# Side-chain substitutions in a minibinder for PuuR

The target is the HTH-type transcriptional regulator PuuR from Burkholderiales.

Target sequence: MEFMSPHTSPEHLIPQRVREERMRRGLTLDQLATQAGVSRAMISKIERGESSPTAVLLSRIADAMGLSMSALMREPRSAPTAIQRVQEQQQWTDPATGYVRRLLSPPGDAAEVEIVAVELPPGQTVSFVASATLHSDDQILLLEGQLTLTSGATVYELQPGDCARVSTLEEQSFGNGGTTAARYLVIKRHFR

Starting binder sequence: MSAREAYEALKTLMKSLEEAINKGDWENALDTAEDIVEASFLLVEAIKRVIANGGKPDEAESQ

This is the structural model for those sequences.
């Protein structure tokens, strides 16, 4: 699977999506910053396209607005479709870790379930705080490599073919202590 | 953004602007005032779409 770099793709949607969803909710920069636990200056830079958010930061911004990360990476009000071709899939790279996230699921109004593909470089760990507004029950299916999955206080060591069930009600950490990329699917079922 | 959504956003932003002014937080007040300008523009555009649609909101806007 070929992954597209954020800086080599045509246009990034994240700045536009963050601004649009903030405006839709009537949130000031200060209010969103406070709710997301980041500085007002950082929100402003992201909205102007002057700073690329990390996966952790984007996750916190999305949660502050009751949204998934995928909602901030996709065209607004996309028409529902039964199929999403690989070349239509949005791919995003976390600038902090090189973690690559690809949105596989077609857009839809009743998007209770989404499938995300991840490639986590060797030696990297990505940690997410527990969600506060939009939660998900996640199934993590490891396809290649190795993955240390931490959910709250519990640690799971996954091998290819293993599938773990966790919830974003707990803090989650995805670690790759191996020497090759870890490739896995995250199947998310959203709930409030 | 529907006309109703833009109107509700404006109401919320006006309350935030009042709070910022009362606290003397002039940087936040300026940012909020600029958001109000943008939300007002979006409201005008949304109303134009309703007028163009024979006075009926877009189905997506009514949802």
């Amino acid at each position: 699977m070929e992954f597209m770099s954020p800086h080599t793709s045509p246009e990034h949607l994240i700045p536009q999506r963050v601004r649009e969803e903030r405006m839709r909710r009537g949130l000031t920069l200060d209010q969103l910053a406070t709710q997301a636990g980041v500085s007002r200056a950082m929100i402003s830079k992201i909205e102007r396209g002057e700073s690329s958010p990390t996966a952790v930061l984007l996750s916190r911004i999305a949660d502050a607005m009751g949204l998934s990360m995928s909602a901030l990476m996709r065209e607004p009000r996309s028409a529902p479709t039964a199929i999403q071709r690989v070349q239509e899939q949005q791919q995003w790279t976390d600038p902090a870790t090189g973690y690559v996230r690809r949105l596989l699921s077609p857009p839809g109004d009743a998007a209770e379930v989404e499938i995300v593909a991840v490639e986590l470089p060797p030696g990297q760990t990505v940690s997410f705080v527990a969600s506060a507004t939009l939660h998900s029950d996640d199934q993590i299916l490891l396809l290649e490599g190795q993955l240390t999955l931490t959910s709250g206080a519990t640690v799971y060591e996954l091998q290819p073919g293993d599938c773990a069930r966790v919830s974003t009600l707990e803090e989650q950490s995805f670690g790759n202590g191996g020497t090759t990329a870890a490739r896995y699917l995250v199947i998310k079922r959203h709930f409030r | 953004m529907s006309a109703r959504e833009a109107y509700e956003a404006l109401k919320t932003l006006m309350k935030s602007l009042e709070e910022a002014i009362n606290k003397g937080d002039w940087e936040n007040a300026l940012d909020t005032a600029e958001d109000i300008v943008e939300a007002s523009f979006l409201l005008v555009e949304a109303i134009k779409r309703v007028i163009a649609n024979g006075g009926k909101p877009d189905e997506a806007e009514s949802q």

Every structure and binding outcome here is a computed prediction, with no experimental measurement behind it.

## Step 1: T12L

Q: T12, on the binder's first helix, only grazes target G26. What does leucine do here?

A: The variant is predicted to bind more tightly. L12 rests against target R25 and G26, and binder N28 gains a hydrogen bond to target R40. The longer, nonpolar side chain probably covers the end of the target helix better. T12L is kept in the template, the best design so far and the base for the next substitution.

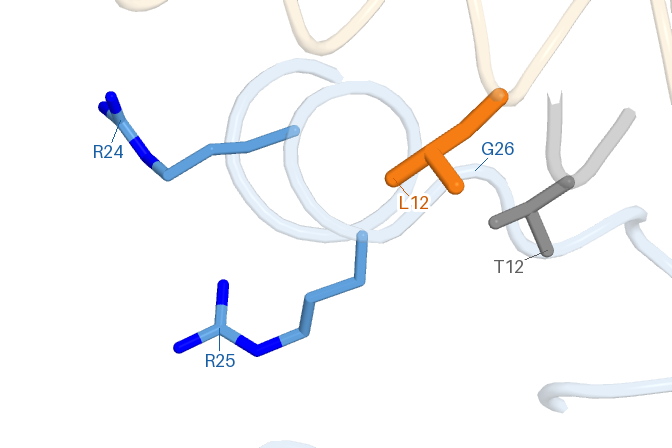
T12L beside target R24, R25 and G26, with the old side chain in gray, the new one in orange and target residues in blue. Dashes in these pictures mark polar contacts in a single prediction; the description keeps to bonds found in a majority of the models.

## Step 2: D31E

Q: On the binder's second helix, D31 touches target L29 and forms a salt bridge with target R40. What if the acid is one carbon longer?

A: D31E is inferior by the score, so D31 stays. E31 keeps both contacts, but binder N28 loses its hydrogen bond to R40. The extra length may shift how that arginine sits.

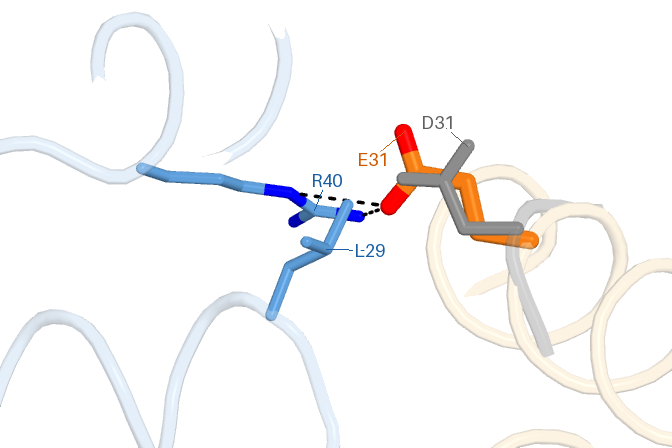
D31E with target L29 and R40.

## Step 3: A9E

Q: Binder A9, in the first helix, lies against target R24. How does glutamate fare next to this arginine?

A: It is predicted to bind far more weakly and is dropped. The binder can no longer be placed reliably on the target. Alanine likely fits a tight space where a larger, charged group cannot go, even with an opposite charge nearby.

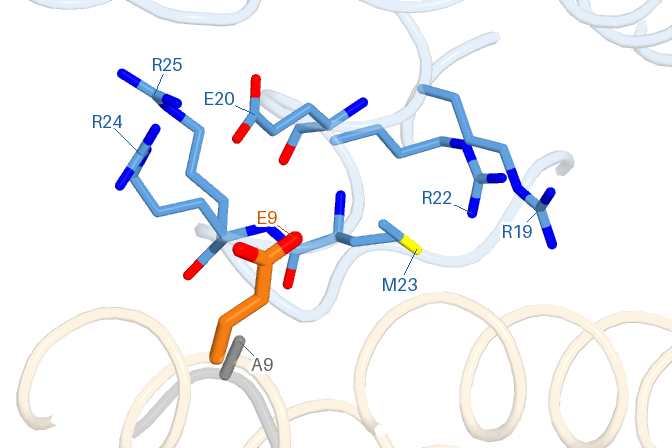
A9E laid onto the template's pose, with target R19, E20 and R22 through R25.

## Step 4: A60Y

Q: A60, in the binder's C-terminal loop, brushes target R77. What comes of putting tyrosine there?

A: Predicted binding is essentially unchanged, and the template keeps A60. Y60 reaches target A79 and P80, but contacts from a presumably flexible tail may add little.

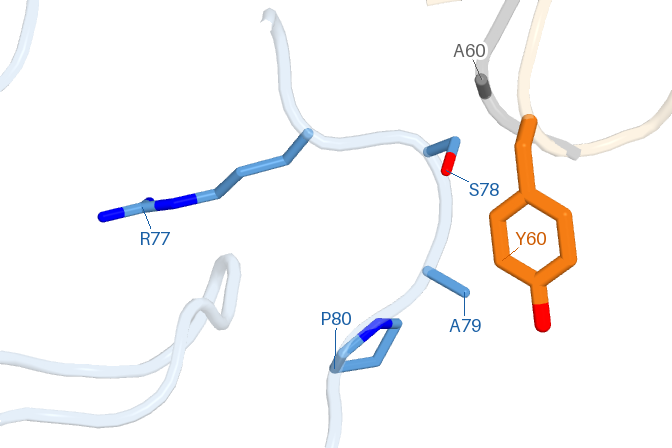
A60Y with target R77, S78, A79 and P80.

## Step 5: D31F

Q: Binder D31 meets both the nonpolar L29 and the charged R40 of the target. What happens with phenylalanine?

A: Predicted binding weakens, and D31 is retained. F31 lies against both residues but cannot form the salt bridge. The added nonpolar surface apparently does not repay the lost charge pair.

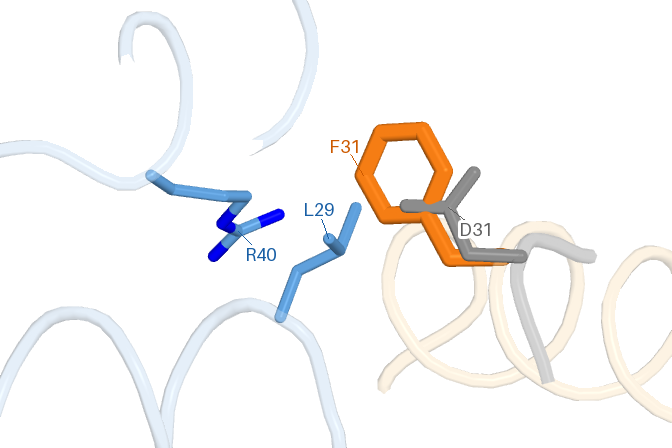
D31F beside target L29 and R40.

## Step 6: D35E

Q: D35, in the binder's second helix, forms salt bridges with target R19 and R22 and touches M23. How does glutamate compare?

A: By the score, D35E is far inferior, and it is discarded. No dependable bound arrangement emerges, so contacts cannot explain the result. With the charge unchanged, one possibility is that the longer side chain misplaces its carboxylate.

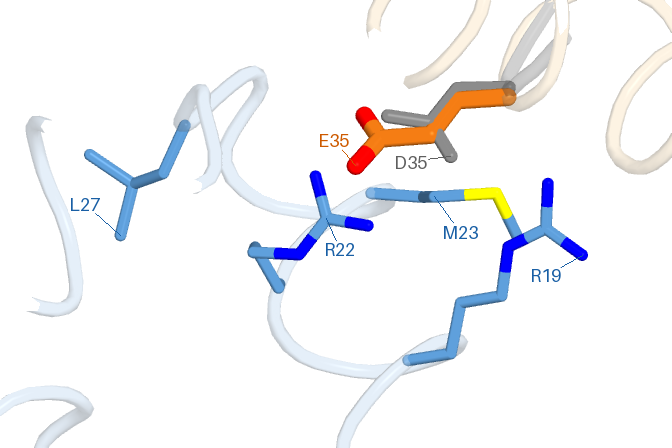
D35E laid onto the template's pose, with target R19, R22, M23 and L27.

## Step 7: D31W

Q: What if tryptophan takes the place of binder D31 against target L29 and R40?

A: This variant is predicted to bind more weakly, leaving the template as it is. W31 touches both residues, but the salt bridge is gone, as is the hydrogen bond from binder N28 to R40. Together, the three replacements suggest that both short length and negative charge matter here.

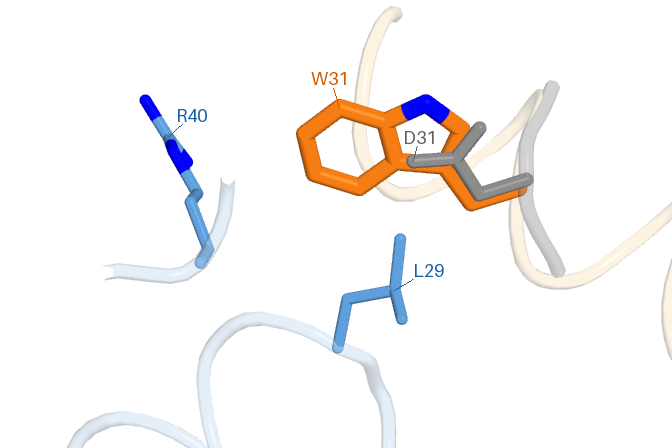
D31W next to target L29 and R40.

## Step 8: D35W

Q: Binder D35 sits against target M23 while pairing with R19 and R22. How does tryptophan do in that setting?

A: Predicted binding falls sharply, so D35 remains. The variant has no trustworthy modelled position on the target. A rigid double ring may be too bulky for this site, and it also removes the charge.

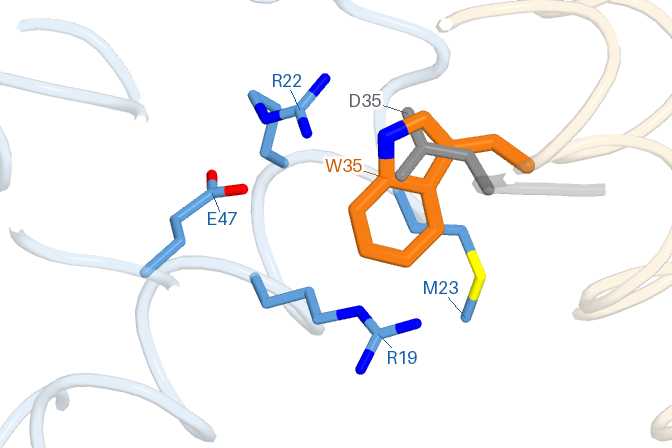
D35W with target R19, R22, M23 and E47.

## Step 9: M1E

Q: M1, in the loop that begins the binder, leans on target R24. What does an acid do there?

A: The score places M1E below the template, and it is set aside. E1 does form a salt bridge with R24, but an exposed charge pair may be worth less than methionine's packing, especially as binder E5 already pairs with that arginine.

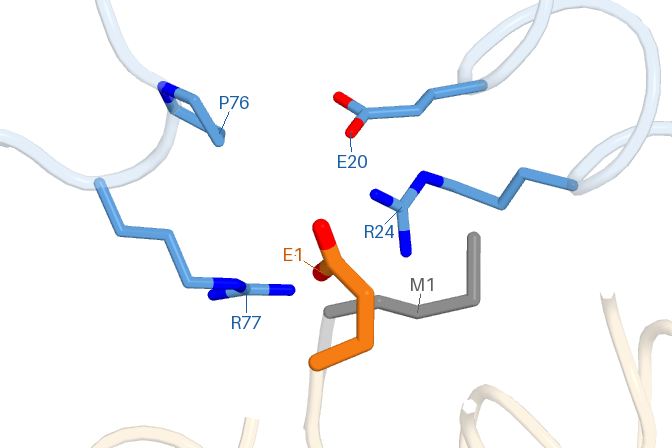
M1E with target E20, R24, P76 and R77.

## Step 10: I36V

Q: I36, in the binder's second helix, makes no lasting contact with the target. Does trimming it to valine matter?

A: I36V is superior by the score and joins T12L in the template. V36 has no consistent target contact either, so the contacts do not explain the gain. A change in how the binder's own helices fit together is one possibility.

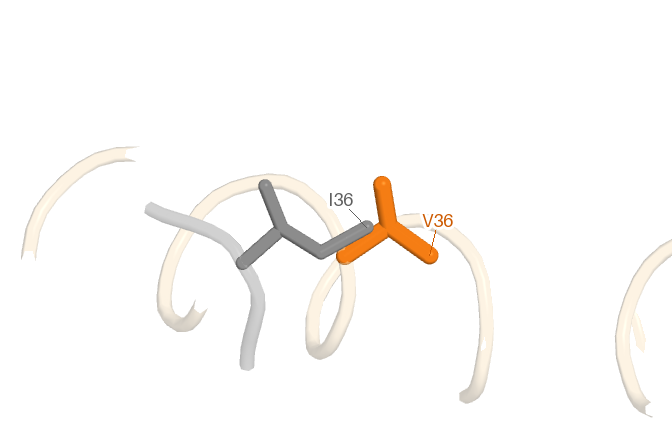
I36V, with no target residue near enough to draw.

## Step 11: L12Y

Q: Binder L12 now rests on G26 in a target loop. What is the effect of tyrosine?

A: The design is predicted to bind much more weakly, and L12 stays. Its placement on the target becomes uncertain. Since leucine outranks both threonine and tyrosine, the site seems to suit a medium-sized nonpolar side chain.

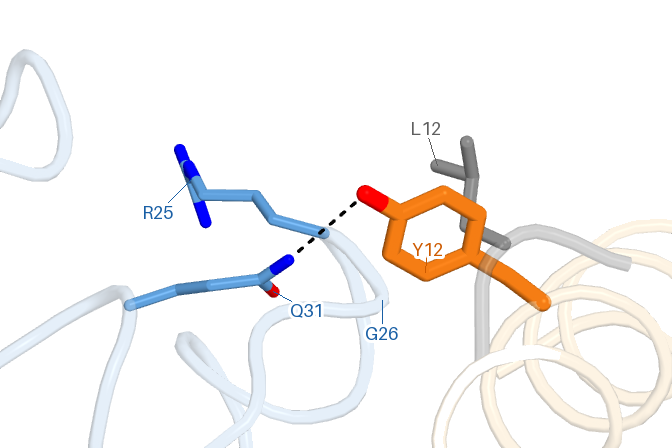
L12Y with target R25, G26 and Q31.

## Step 12: D35M

Q: Binder D35 still pairs with target R19 and R22 and contacts M23. What happens with uncharged methionine?

A: The two designs are about level by the score, and the template keeps D35. M35 lies against all three residues without salt bridges.

Other binder contacts rearrange: L12 moves from target G26 to R25, S16 shifts its hydrogen bond from target Q31 to the G26 backbone, and D31 trades its salt bridge with target R40 for one with R22. A flexible, neutral chain may adapt where glutamate and tryptophan cannot, with the new contacts offsetting those lost.

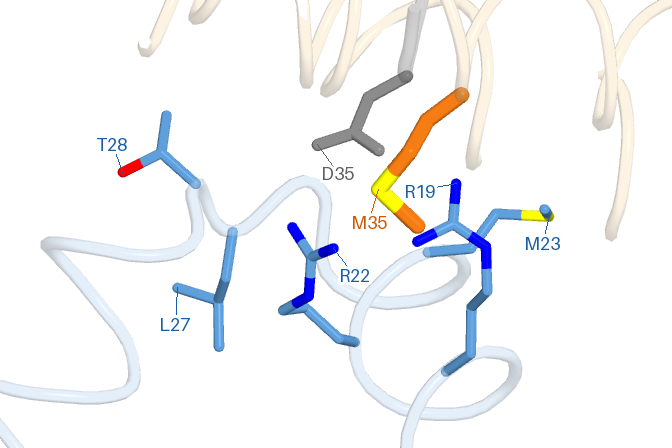
D35M with target R19, R22, M23, L27 and T28.

## Step 13: N28R

Q: In the current template, N28 on the binder's second helix only skims target T28, D30 and R40. How does arginine fare?

A: Weaker binding is predicted, so N28 is kept. Binder R28 contacts target D30 and forms a salt bridge with it, but also comes close to target R40. Repulsion between the two arginines plausibly outweighs the new pair.

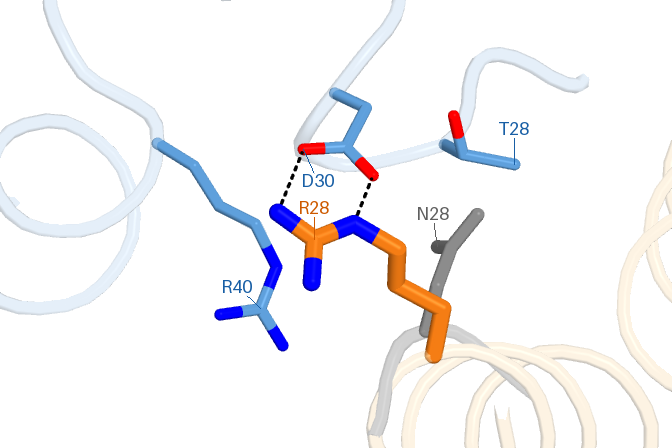
N28R with target T28, D30 and R40.

## Step 14: E34K

Q: E34, on the binder's second helix, has no regular partner on the target. What does reversing its charge do?

A: E34K is inferior by the score and is not carried forward. K34 has no regular partner either, so direct contacts offer no explanation. A more positive binder may be less suited to this arginine-rich surface.

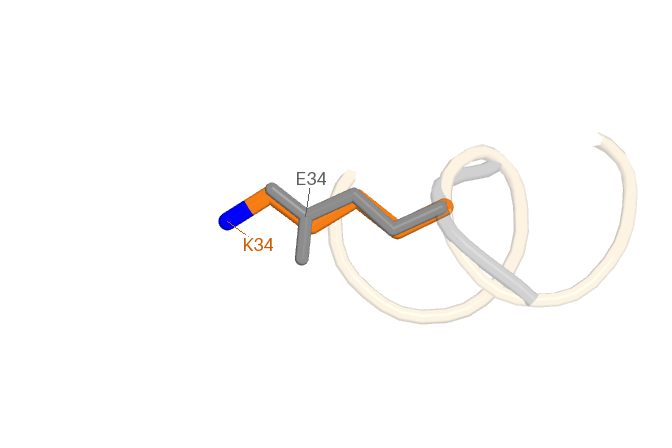
E34K, with no target residue within drawing range.

## Step 15: L13F

Q: L13, in the binder's first helix, sits against target G26. What follows from swapping it for phenylalanine?

A: The variant is predicted to bind more tightly, and L13F enters the template. F13 keeps the G26 contact and extends to target M23, L27 and T28. Its broad, flat ring probably fills space along the target loop that leucine leaves open.

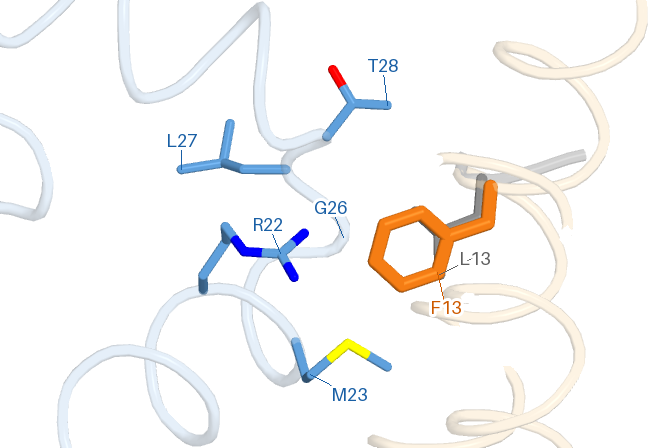
L13F with target R22, M23, G26, L27 and T28.

## Step 16: E5W

Q: E5, in the binder's first helix, lies along target R24 and forms a salt bridge with it. How does tryptophan compare?

A: It is far inferior by the score, so E5 stays. W5 makes only glancing contact with R24. Losing both the charge pair and the close fit likely accounts for the drop.

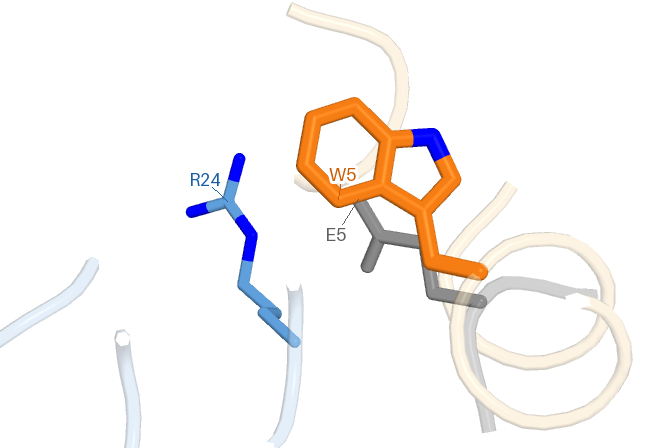
E5W beside target R24.

## The final design: T12L/L13F/I36V

The best design in the series carries T12L/L13F/I36V. It is predicted to bind far more tightly than the starting binder, and its interface is modelled with confidence.

Final sequence: MSAREAYEALKLFMKSLEEAINKGDWENALDTAEDVVEASFLLVEAIKRVIANGGKPDEAESQ

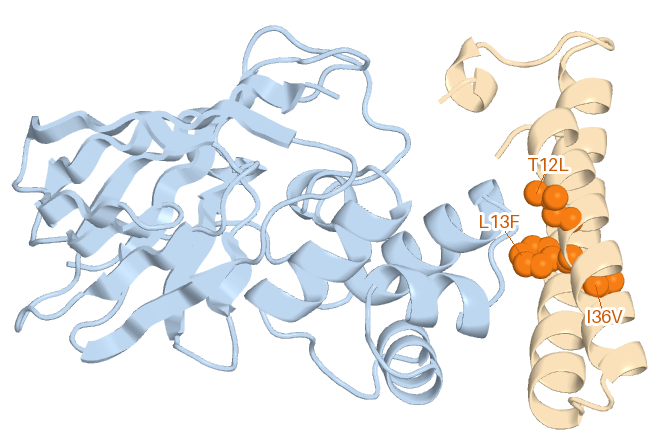
The whole final complex, with the target in pale blue, the binder in pale orange and the T12L/L13F/I36V side chains as orange spheres.

## What PuuR wants from a binder

The predictions favor nonpolar side chains over target M23 and the loop from G26 to T28. Leucine suits binder position 12 and phenylalanine suits 13, while binder T32 contacts target T28 and binder E38 contacts M23. Away from the target, valine is preferred to isoleucine at binder position 36.

Around that patch, they favor acids matched to the target's arginines: binder E5 with R24, E27 and D31 with R40, and D35 with R22. Aspartate is the best residue tried at 31, while methionine does about as well as aspartate at 35. Next to target R24, binder M1 and the small A9 are both preferred to glutamate.

The predictions argue against large aromatic residues at binder positions 5, 12, 31 and 35, a longer acid at 31 or 35, and positive charge at 28 or 34. A new salt bridge alone does not ensure tighter predicted binding, because side-chain length, neighboring charges and any packing given up all appear to count.